Single and paired edits to a nanobody against a PqqD family protein

The target is a PqqD family protein from Streptosporangiales, and its sequence, which may be one domain of the whole protein, is: MDLQHFPIREKEVRAYRVDGKTILFRYLDRYQTNEVGGFIVARCDARHTVDDIVLSLMERYEIDRERALGAVTGFLRDMRAKGFLRLTDKNEA
The binder is a nanobody, numbered here straight along the chain, and its starting sequence is: QVQLQESGGGSVQAGGSLTLSCAASGYTSSIGTMGWFRQAPGKENEGVAAILIFLDLTTYADSVKGRFTISRDNAKDTVYLRMNSLKPEDTAIYYCASGYKFTLRREKYKYWGQGTQVTVSS

Predicted complex (target, then binder):
Amino acid sequence: MDLQHFPIREKEVRAYRVDGKTILFRYLDRYQTNEVGGFIVARCDARHTVDDIVLSLMERYEIDRERALGAVTGFLRDMRAKGFLRLTDKNEA
Amino acid sequence: QVQLQESGGGSVQAGGSLTLSCAASGYTSSIGTMGWFRQAPGKENEGVAAILIFLDLTTYADSVKGRFTISRDNAKDTVYLRMNSLKPEDTAIYYCASGYKFTLRREKYKYWGQGTQVTVSS
């Protein structure tokens, strides 16, 4: 996974925040994540690189880079495989 | 609001084992980290173990590494502390706490249980 790429939610995905949780909808598929997953999803906006998200997670939760990198890239791979996001090589603000 | 309730405390001989449970209720979707802390008579409250729930990352105080294991039940909002090879110096009131920093620093934890007593006799 290229750390300088920009995660972005797929166009058809809606994200809702309910009671501190983030719920993603794609057609009939839904996925609920906790606060940590919601933190990552909120930064899948084509304005943060993967590495920007890693650094933000390290600061927010006080975890080391190796753990944060594994967590962010693992989550992004899972969400991409589920069709909720893609990575782009451009800042598409 | 998050409410935390510990259970599983008691008395055991040195070398024995106990497992503590912490059940969370209320707005549990706001929980990022769960921690176990302990306070022995005349000592400061100290961090024992913590787990970052979404990532299942764990950390332990040096004094308990290899003897204690923090874990969680994915189907329930419950965290466990399995304590093996218990020593008299492990005698304390054990507290469950919740927050969002992956740390053993007690000031980073917002919600606290009432505590459960663990007594280890020699």
């Amino acid at each position: 996974m290229d750390l300088q790429h920009f995660p972005i939610r797929e166009k058809e995905v809606r994200a809702y925040r309910v009671d501190g949780k983030t719920i993603l909808f794609r057609y009939l598929d839904r996925y609920q994540t906790n606060e940590v997953g919601g933190f990552i999803v909120a930064r899948c906006d084509a304005r943060h690189t993967v590495d920007d998200i890693v650094l933000s997670l390290m600061e927010r939760y006080e975890i080391d880079r190796e753990r944060a990198l594994g967590a962010v890239t693992g989550f992004l791979r899972d969400m991409r495989a589920k069709g909720f996001l893609r990575l782009t090589d451009k800042n598409e603000a | 609001q998050v409410q935390l309730q510990e259970s599983g405390g008691g008395s055991v001989q040195a070398g024995g084992s106990l497992t503590l449970s912490c059940a969370a209720s209320g707005y549990t979707s706001s929980i990022g980290t769960m921690g176990w802390f302990r306070q022995a008579p005349g000592k400061e409250n100290e961090g024992v173990a913590a787990i970052l729930i979404f990532l299942d990352l764990t950390t332990y105080a040096d004094s308990v590494k290899g003897r204690f294991t923090i874990s969680r039940d994915n189907a329930k909002d419950t965290v466990y502390l399995r304590m093996n090879s218990l020593k008299p110096e492990d005698t304390a009131i054990y507290y469950c706490a919740s927050g969002y920093k992956f740390t053993l620093r007690r000031e980073k934890y917002k919600y606290w249980g009432q505590g459960t007593q663990v007594t280890v006799s020699s």
Every structure and every change in binding described here is computed, the changes being read from how a structure prediction model scores the interface of each variant, and none of it is measured.

Round 1 tests F54N + L57I, both in CDR2. Once the pair is introduced, the predicted interaction between this binder and the target weakens greatly. In the starting design, F54 packs against the target's N34 and V36, and L57 against its I63 and R67. With both edits the model no longer settles on a placement it trusts, so the new contacts cannot be read. Asparagine is polar where phenylalanine was greasy, which may cost contact with V36, but the pair does not show which edit matters. The starting design remains the reference.

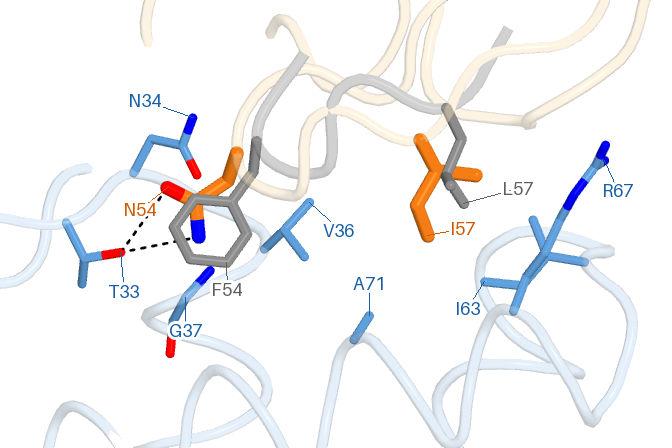
F54N + L57I in close-up, with the old side chains in gray, the new ones in orange and target residues including N34, V36, I63 and R67 in blue. Dashes in these pictures mark polar contacts in a single prediction; the text goes by what most predictions agree on, which may be fewer bonds.

Round 2 tests S30K + F54I. The pair in the binder, when compared with the reference, produces much looser predicted binding. S30, in CDR1, only grazes the target's E35, while F54 again lies on N34 and V36. The variant has no reliable modelled position, so it is unknown whether K30 reaches the acidic E35. Isoleucine keeps position 54 greasy but is smaller and lacks the aromatic ring, which may leave N34 and V36 less well covered. The two edits are not separated, and the reference stays as it was.

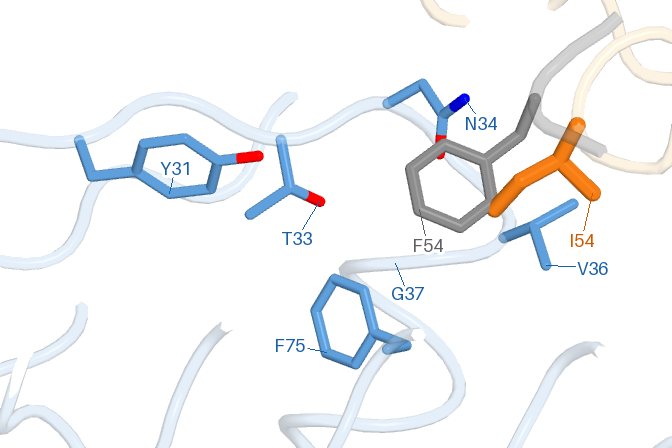
F54I in close-up, with target residues including N34 and V36.

Round 3 tests G32P + L57F. The pair makes predicted binding much stronger. Glycine 32, in CDR1, has no lasting contact with the target, whereas P32 packs against the target's Y61. At position 57, phenylalanine rests on I63 and R67, the same residues leucine touched. The backbone of F54 also gains a hydrogen bond to N34. A likely reason is added nonpolar surface at both edited positions, though the share due to each is unknown. This variant, with P32 and F57, becomes the reference.

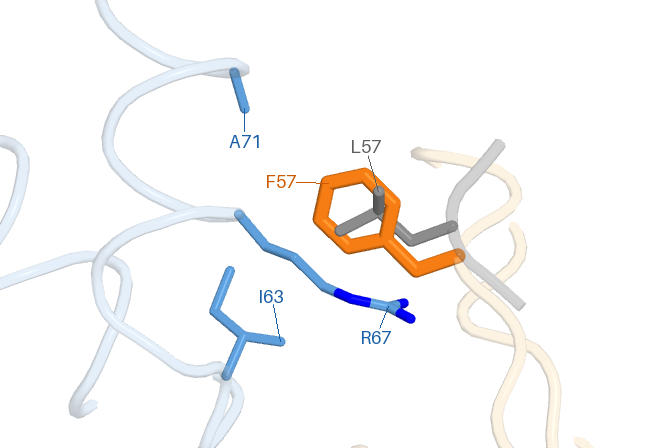
L57F in close-up, with the target's I63, R67 and A71.

Round 4 tests F54N + F57Y. The pair, when placed in the reference, shifts predicted binding to the target strongly in the unfavorable direction. In the reference, F54 packs on N34, E35 and V36 and its backbone bonds to N34. N54 loses that backbone bond and the contact with E35, though its side chain now bonds to the backbone of V36. Y57 still packs on I63 and R67 and adds a side-chain hydrogen bond to the backbone of R67. Elsewhere, S29 bonds to the backbone of D19 and Y100 packs on R60. The new polar contacts evidently do not make up for what is lost, perhaps because asparagine offers less nonpolar surface than phenylalanine. The reference is unchanged.

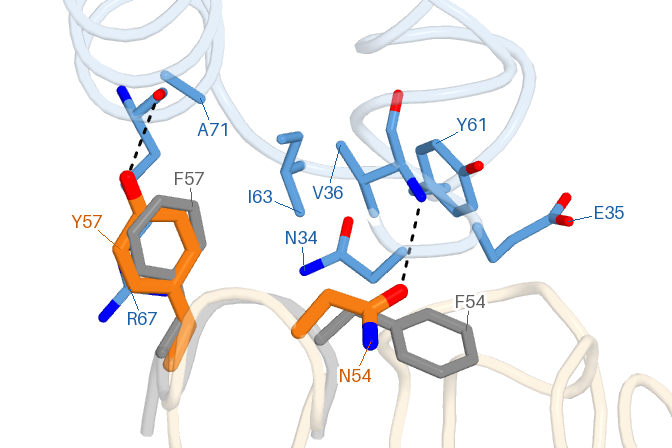
F54N + F57Y in close-up, with target residues including N34, V36, I63 and R67.

Round 5 evaluates L55F + F57W. This binder is predicted to bind far more weakly than the reference. L55 packs on the target's V36 and A71, next to the patch of I63 and R67 that F57 covers. Both replacements are larger and still aromatic, and the model finds no dependable placement for the result. Crowding is a plausible cause, since nonpolar character is largely kept while size grows, but the pair cannot say at which position. The reference carries on with L55 and F57.

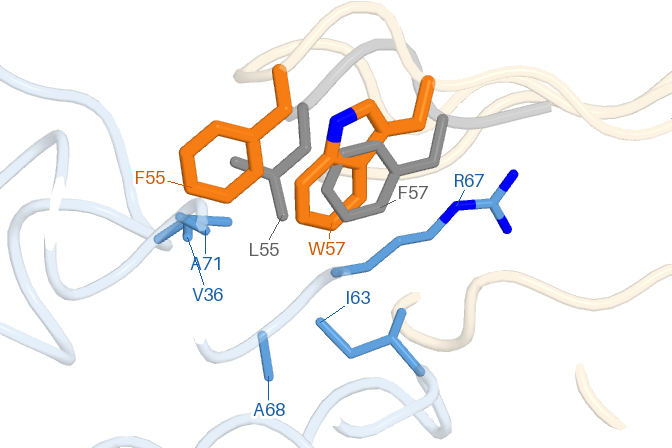
L55F + F57W in close-up, with target residues including V36, I63, R67 and A71.

Round 6 tests F54L + F102D. Once the pair is introduced, the predicted interaction between this binder and the target weakens greatly. F102, in CDR3, shares a backbone-to-backbone hydrogen bond with Y61 and lays its ring on I63 and R67, while F54 covers N34, E35 and V36. The model gives the variant no trustworthy pose. Aspartate could in principle attract the positive R67, but it is a poor match for the nonpolar I63, which may be part of the loss. The effect of F54L cannot be told apart from it, and the reference stands.

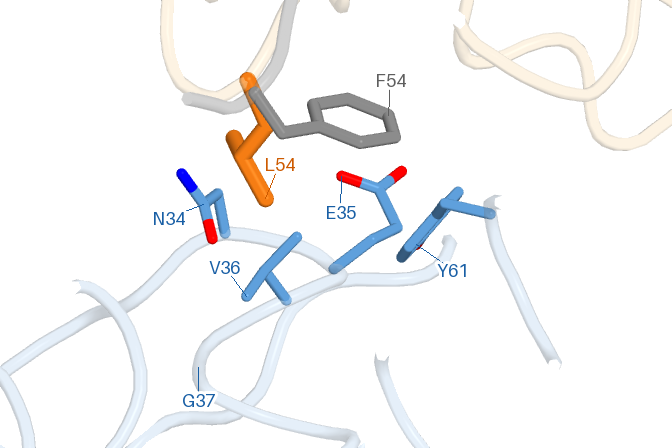
F54L in close-up, the variant laid onto the earlier design's pose, with target residues including N34, E35 and V36.

Round 7 tests T58N + F102Y. The pair in the binder, when compared with the reference, produces much looser predicted binding. T58, in CDR2, uses its backbone to hydrogen-bond to R67; N58 loses that bond and merely brushes the same residue. Y102 keeps the backbone pairing with Y61 and the packing on I63 and R67, and its side chain gains a hydrogen bond to R67. Y100 now packs on R60, but the backbone bond from F54 to N34 disappears. The lost backbone bonds may outweigh the gains, though the drop belongs to the pair. The reference is kept.

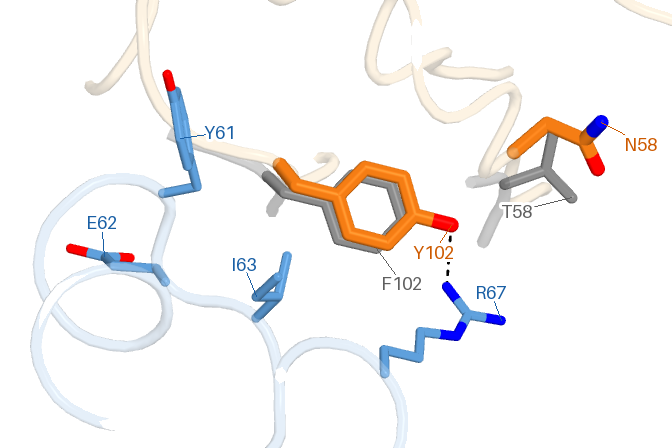
T58N + F102Y in close-up, with the target's Y61, E62, I63 and R67.

Round 8 tests S30H + P32Y. The pair makes predicted binding weaker, a plain loss. S30 has only slight contact with E35, and H30 has no stable contact at all. P32 packs on Y61, whereas Y32 gives up that packing and only skims E35 and R60. Tyrosine is aromatic and larger than proline, so the loss may come from its failing to settle on Y61 as the smaller ring does. Since S30H came with it, this remains tentative. P32 stays in the reference.

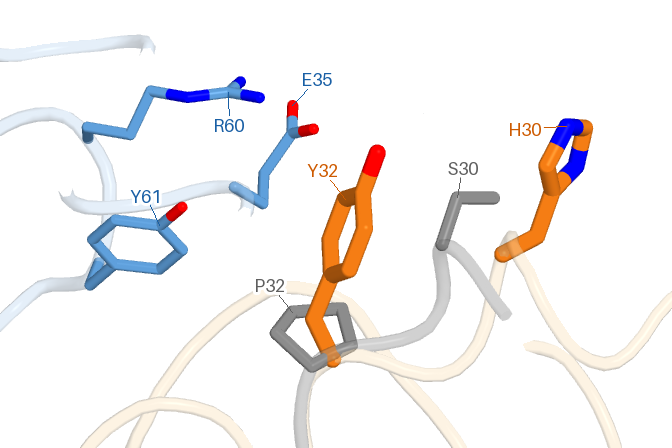
S30H + P32Y in close-up, with the target's E35, R60 and Y61.

Round 9 tests K101A alone. The edit, when placed in the reference, shifts predicted binding to the target strongly in the unfavorable direction. The side chain of K101, in CDR3, hydrogen-bonds to the backbone of E59 and R60 and packs on Y61 and E62. A101 keeps only the contact with E62. Alanine is short and has no polar group in its side chain, so it cannot replace those bonds, and here the loss can be assigned to this one position. The reference keeps K101.

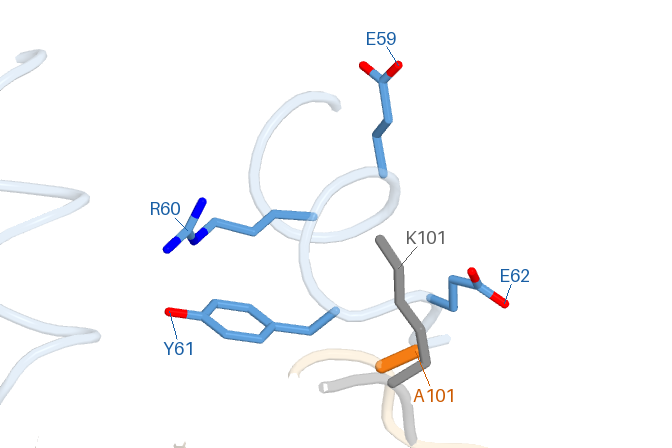
K101A in close-up, with the target's E59, R60, Y61 and E62.

Round 10 evaluates L55M alone. This binder is predicted to bind more weakly than the reference, by a plain margin. Leucine and methionine are both nonpolar and similar in size, and M55 packs on V36 and A71 just as L55 does. The listed contacts therefore do not explain the drop. Methionine's more flexible side chain may fit less firmly, but that is only a possibility. L55 remains in the reference.

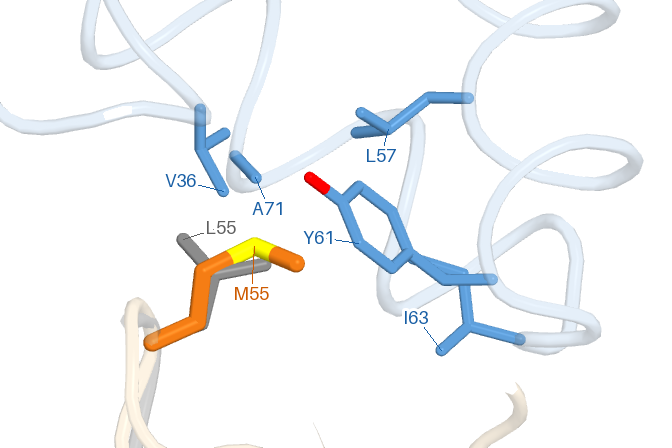
L55M in close-up, with target residues including V36, Y61 and A71.

Round 11 tests F57R alone. Once the edit is introduced, the predicted interaction between this binder and the target weakens greatly. F57 packs on I63 and R67, and the model cannot place the arginine variant with confidence. The likely reason is charge: arginine puts a positive group where the target already has the positive R67, and it gives up the aromatic ring that covered I63. The reference keeps F57.

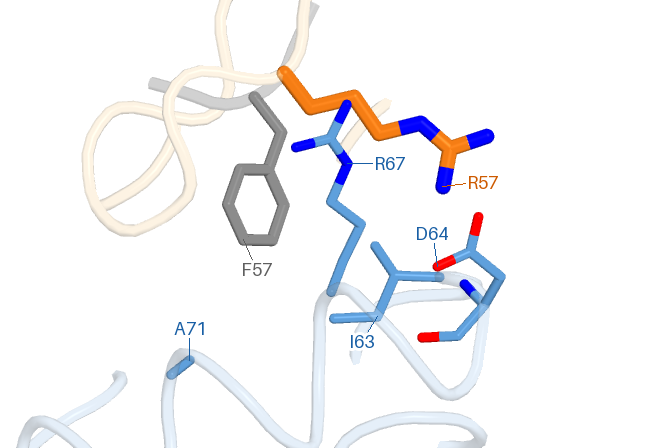
F57R in close-up, with target residues including I63 and R67.

Round 12 tests S29F + L55T. The pair in the binder, when compared with the reference, produces much looser predicted binding. S29, in CDR1, has no steady contact with the target in the reference, while L55 sits on V36 and A71. No believable pose emerges for the variant. Threonine is smaller and more polar than leucine, which probably suits V36 and A71 less well, but a bulky F29 could also be disruptive, and the two are not separated. The reference is unchanged.

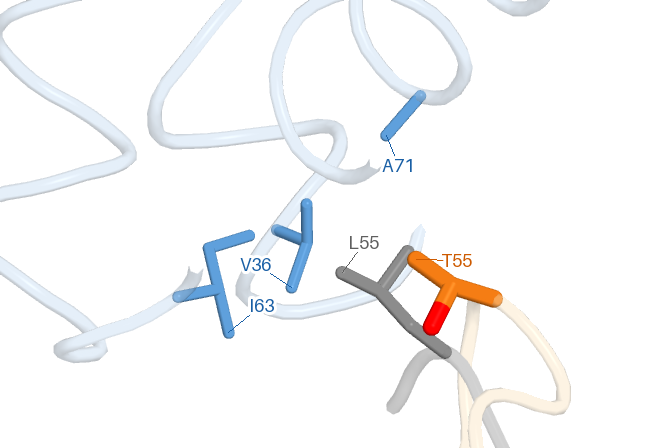
L55T in close-up, with the target's V36, I63 and A71.

Round 13 tests F54Y + T58L. The pair makes predicted binding weaker, again by a plain margin. Y54 keeps the packing on N34, E35 and V36 and the backbone bond to N34, and L58 keeps its backbone bond to R67. Nothing in these contacts accounts for the loss. Tyrosine's added hydroxyl group may be awkward in a spot that phenylalanine fills, but T58L could equally be responsible. The reference stays in place.

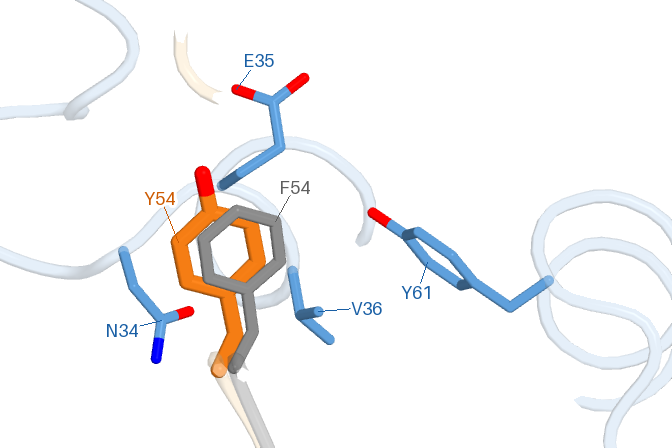
F54Y in close-up, with the target's N34, E35, V36 and Y61.

Round 14 tests F57Q + K108H. The pair, when placed in the reference, shifts predicted binding to the target strongly in the unfavorable direction. F57 packs on I63 and R67, and K108, in CDR3, forms a salt bridge with the target's E62. The variant has no dependable pose. Glutamine is polar and lacks a ring to cover I63, and histidine is less reliably charged than lysine, so either edit could contribute. The reference keeps both original residues.

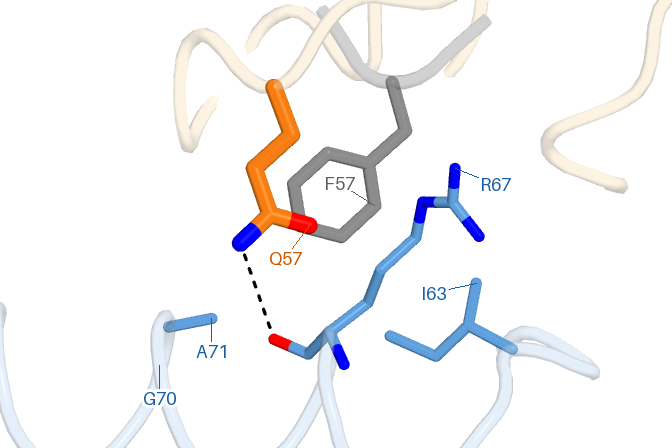
F57Q in close-up, with target residues including I63 and R67.

Round 15 evaluates Y100Q alone. This binder is predicted to bind more strongly than the reference, by a plain margin. Y100, in CDR3, makes only passing contact with R60 and Y61. Q100 hydrogen-bonds to R60 through both its backbone and its side chain, even though K101 now lies close to the like-charged R60. A polar, uncharged side chain can bond to arginine without repelling it, which probably explains the gain. The variant with Q100 becomes the reference.

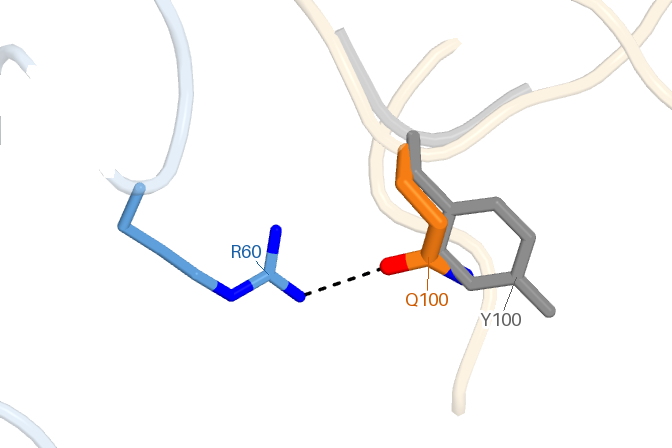
Y100Q in close-up, with the target's R60.

Round 16 tests F57L + K101R. Once the pair is introduced, the predicted interaction between this binder and the target weakens greatly. F57 covers I63 and R67, while K101 bonds to the backbone of E59 and R60 and packs on Y61 and E62. The model finds no reliable placement for the variant. Arginine keeps the positive charge but is bulkier, and may fit poorly beside R60; leucine gives up the aromatic ring. Which edit does the damage is not shown, and the reference is unchanged.

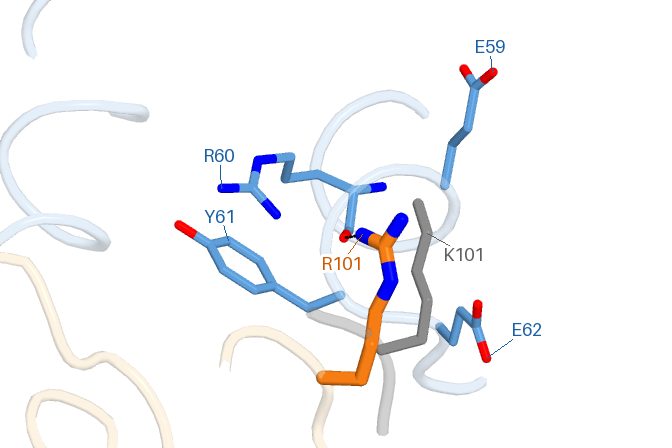
K101R in close-up, with the target's E59, R60, Y61 and E62.

The best design overall is therefore the one from round 15, which carries G32P, L57F and Y100Q and is predicted to bind far better than the starting design, with moderate confidence in its interface. Its sequence is: QVQLQESGGGSVQAGGSLTLSCAASGYTSSIPTMGWFRQAPGKENEGVAAILIFLDFTTYADSVKGRFTISRDNAKDTVYLRMNSLKPEDTAIYYCASGQKFTLRREKYKYWGQGTQVTVSS

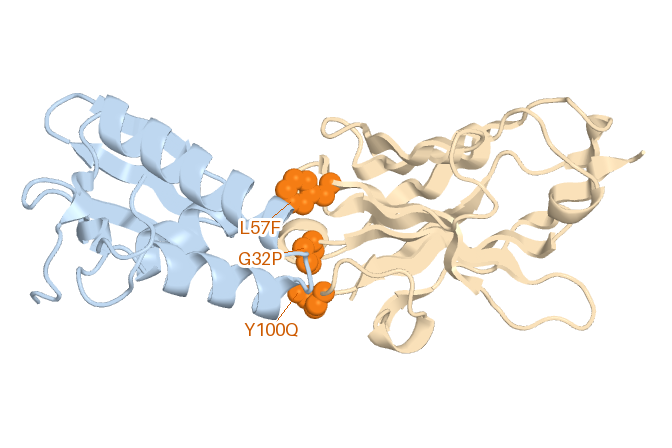
The whole final complex, with the target in pale blue, the binder in pale orange and the side chains that differ from the start as orange spheres.

What the predictions favor on this target is a nonpolar CDR2 surface flanked by polar and positively charged CDR3 contacts. Position 57 should carry phenylalanine over I63 and R67. Arginine alone is strongly disfavored there, and the tyrosine, tryptophan, glutamine and leucine variants also fall, though each came with another edit. Position 55 favors leucine against V36 and A71, since even methionine alone costs something. Position 54 favors phenylalanine over N34, E35 and V36; every replacement tried did worse, but always in company.

In CDR3, lysine at 101 is the clearest requirement, because removing its side chain alone takes away the bonds to the backbone of E59 and R60. Glutamine at 100 suits R60. Phenylalanine at 102 appears to suit I63 and R67, and the positive charges of R105 and K108 pair with E62, although none of these three was tested alone. In CDR1, proline at 32 seems to suit Y61, again only from paired edits. T58 holds R67 through its backbone, and changes there came with losses that cannot be assigned to it alone.

The things to avoid are a positive charge at position 57, loss of the long polar side chain at 101, and, more tentatively, polar or oversized replacements in the CDR2 patch. Keeping the same contacts is not a guarantee either, as the methionine at 55 shows.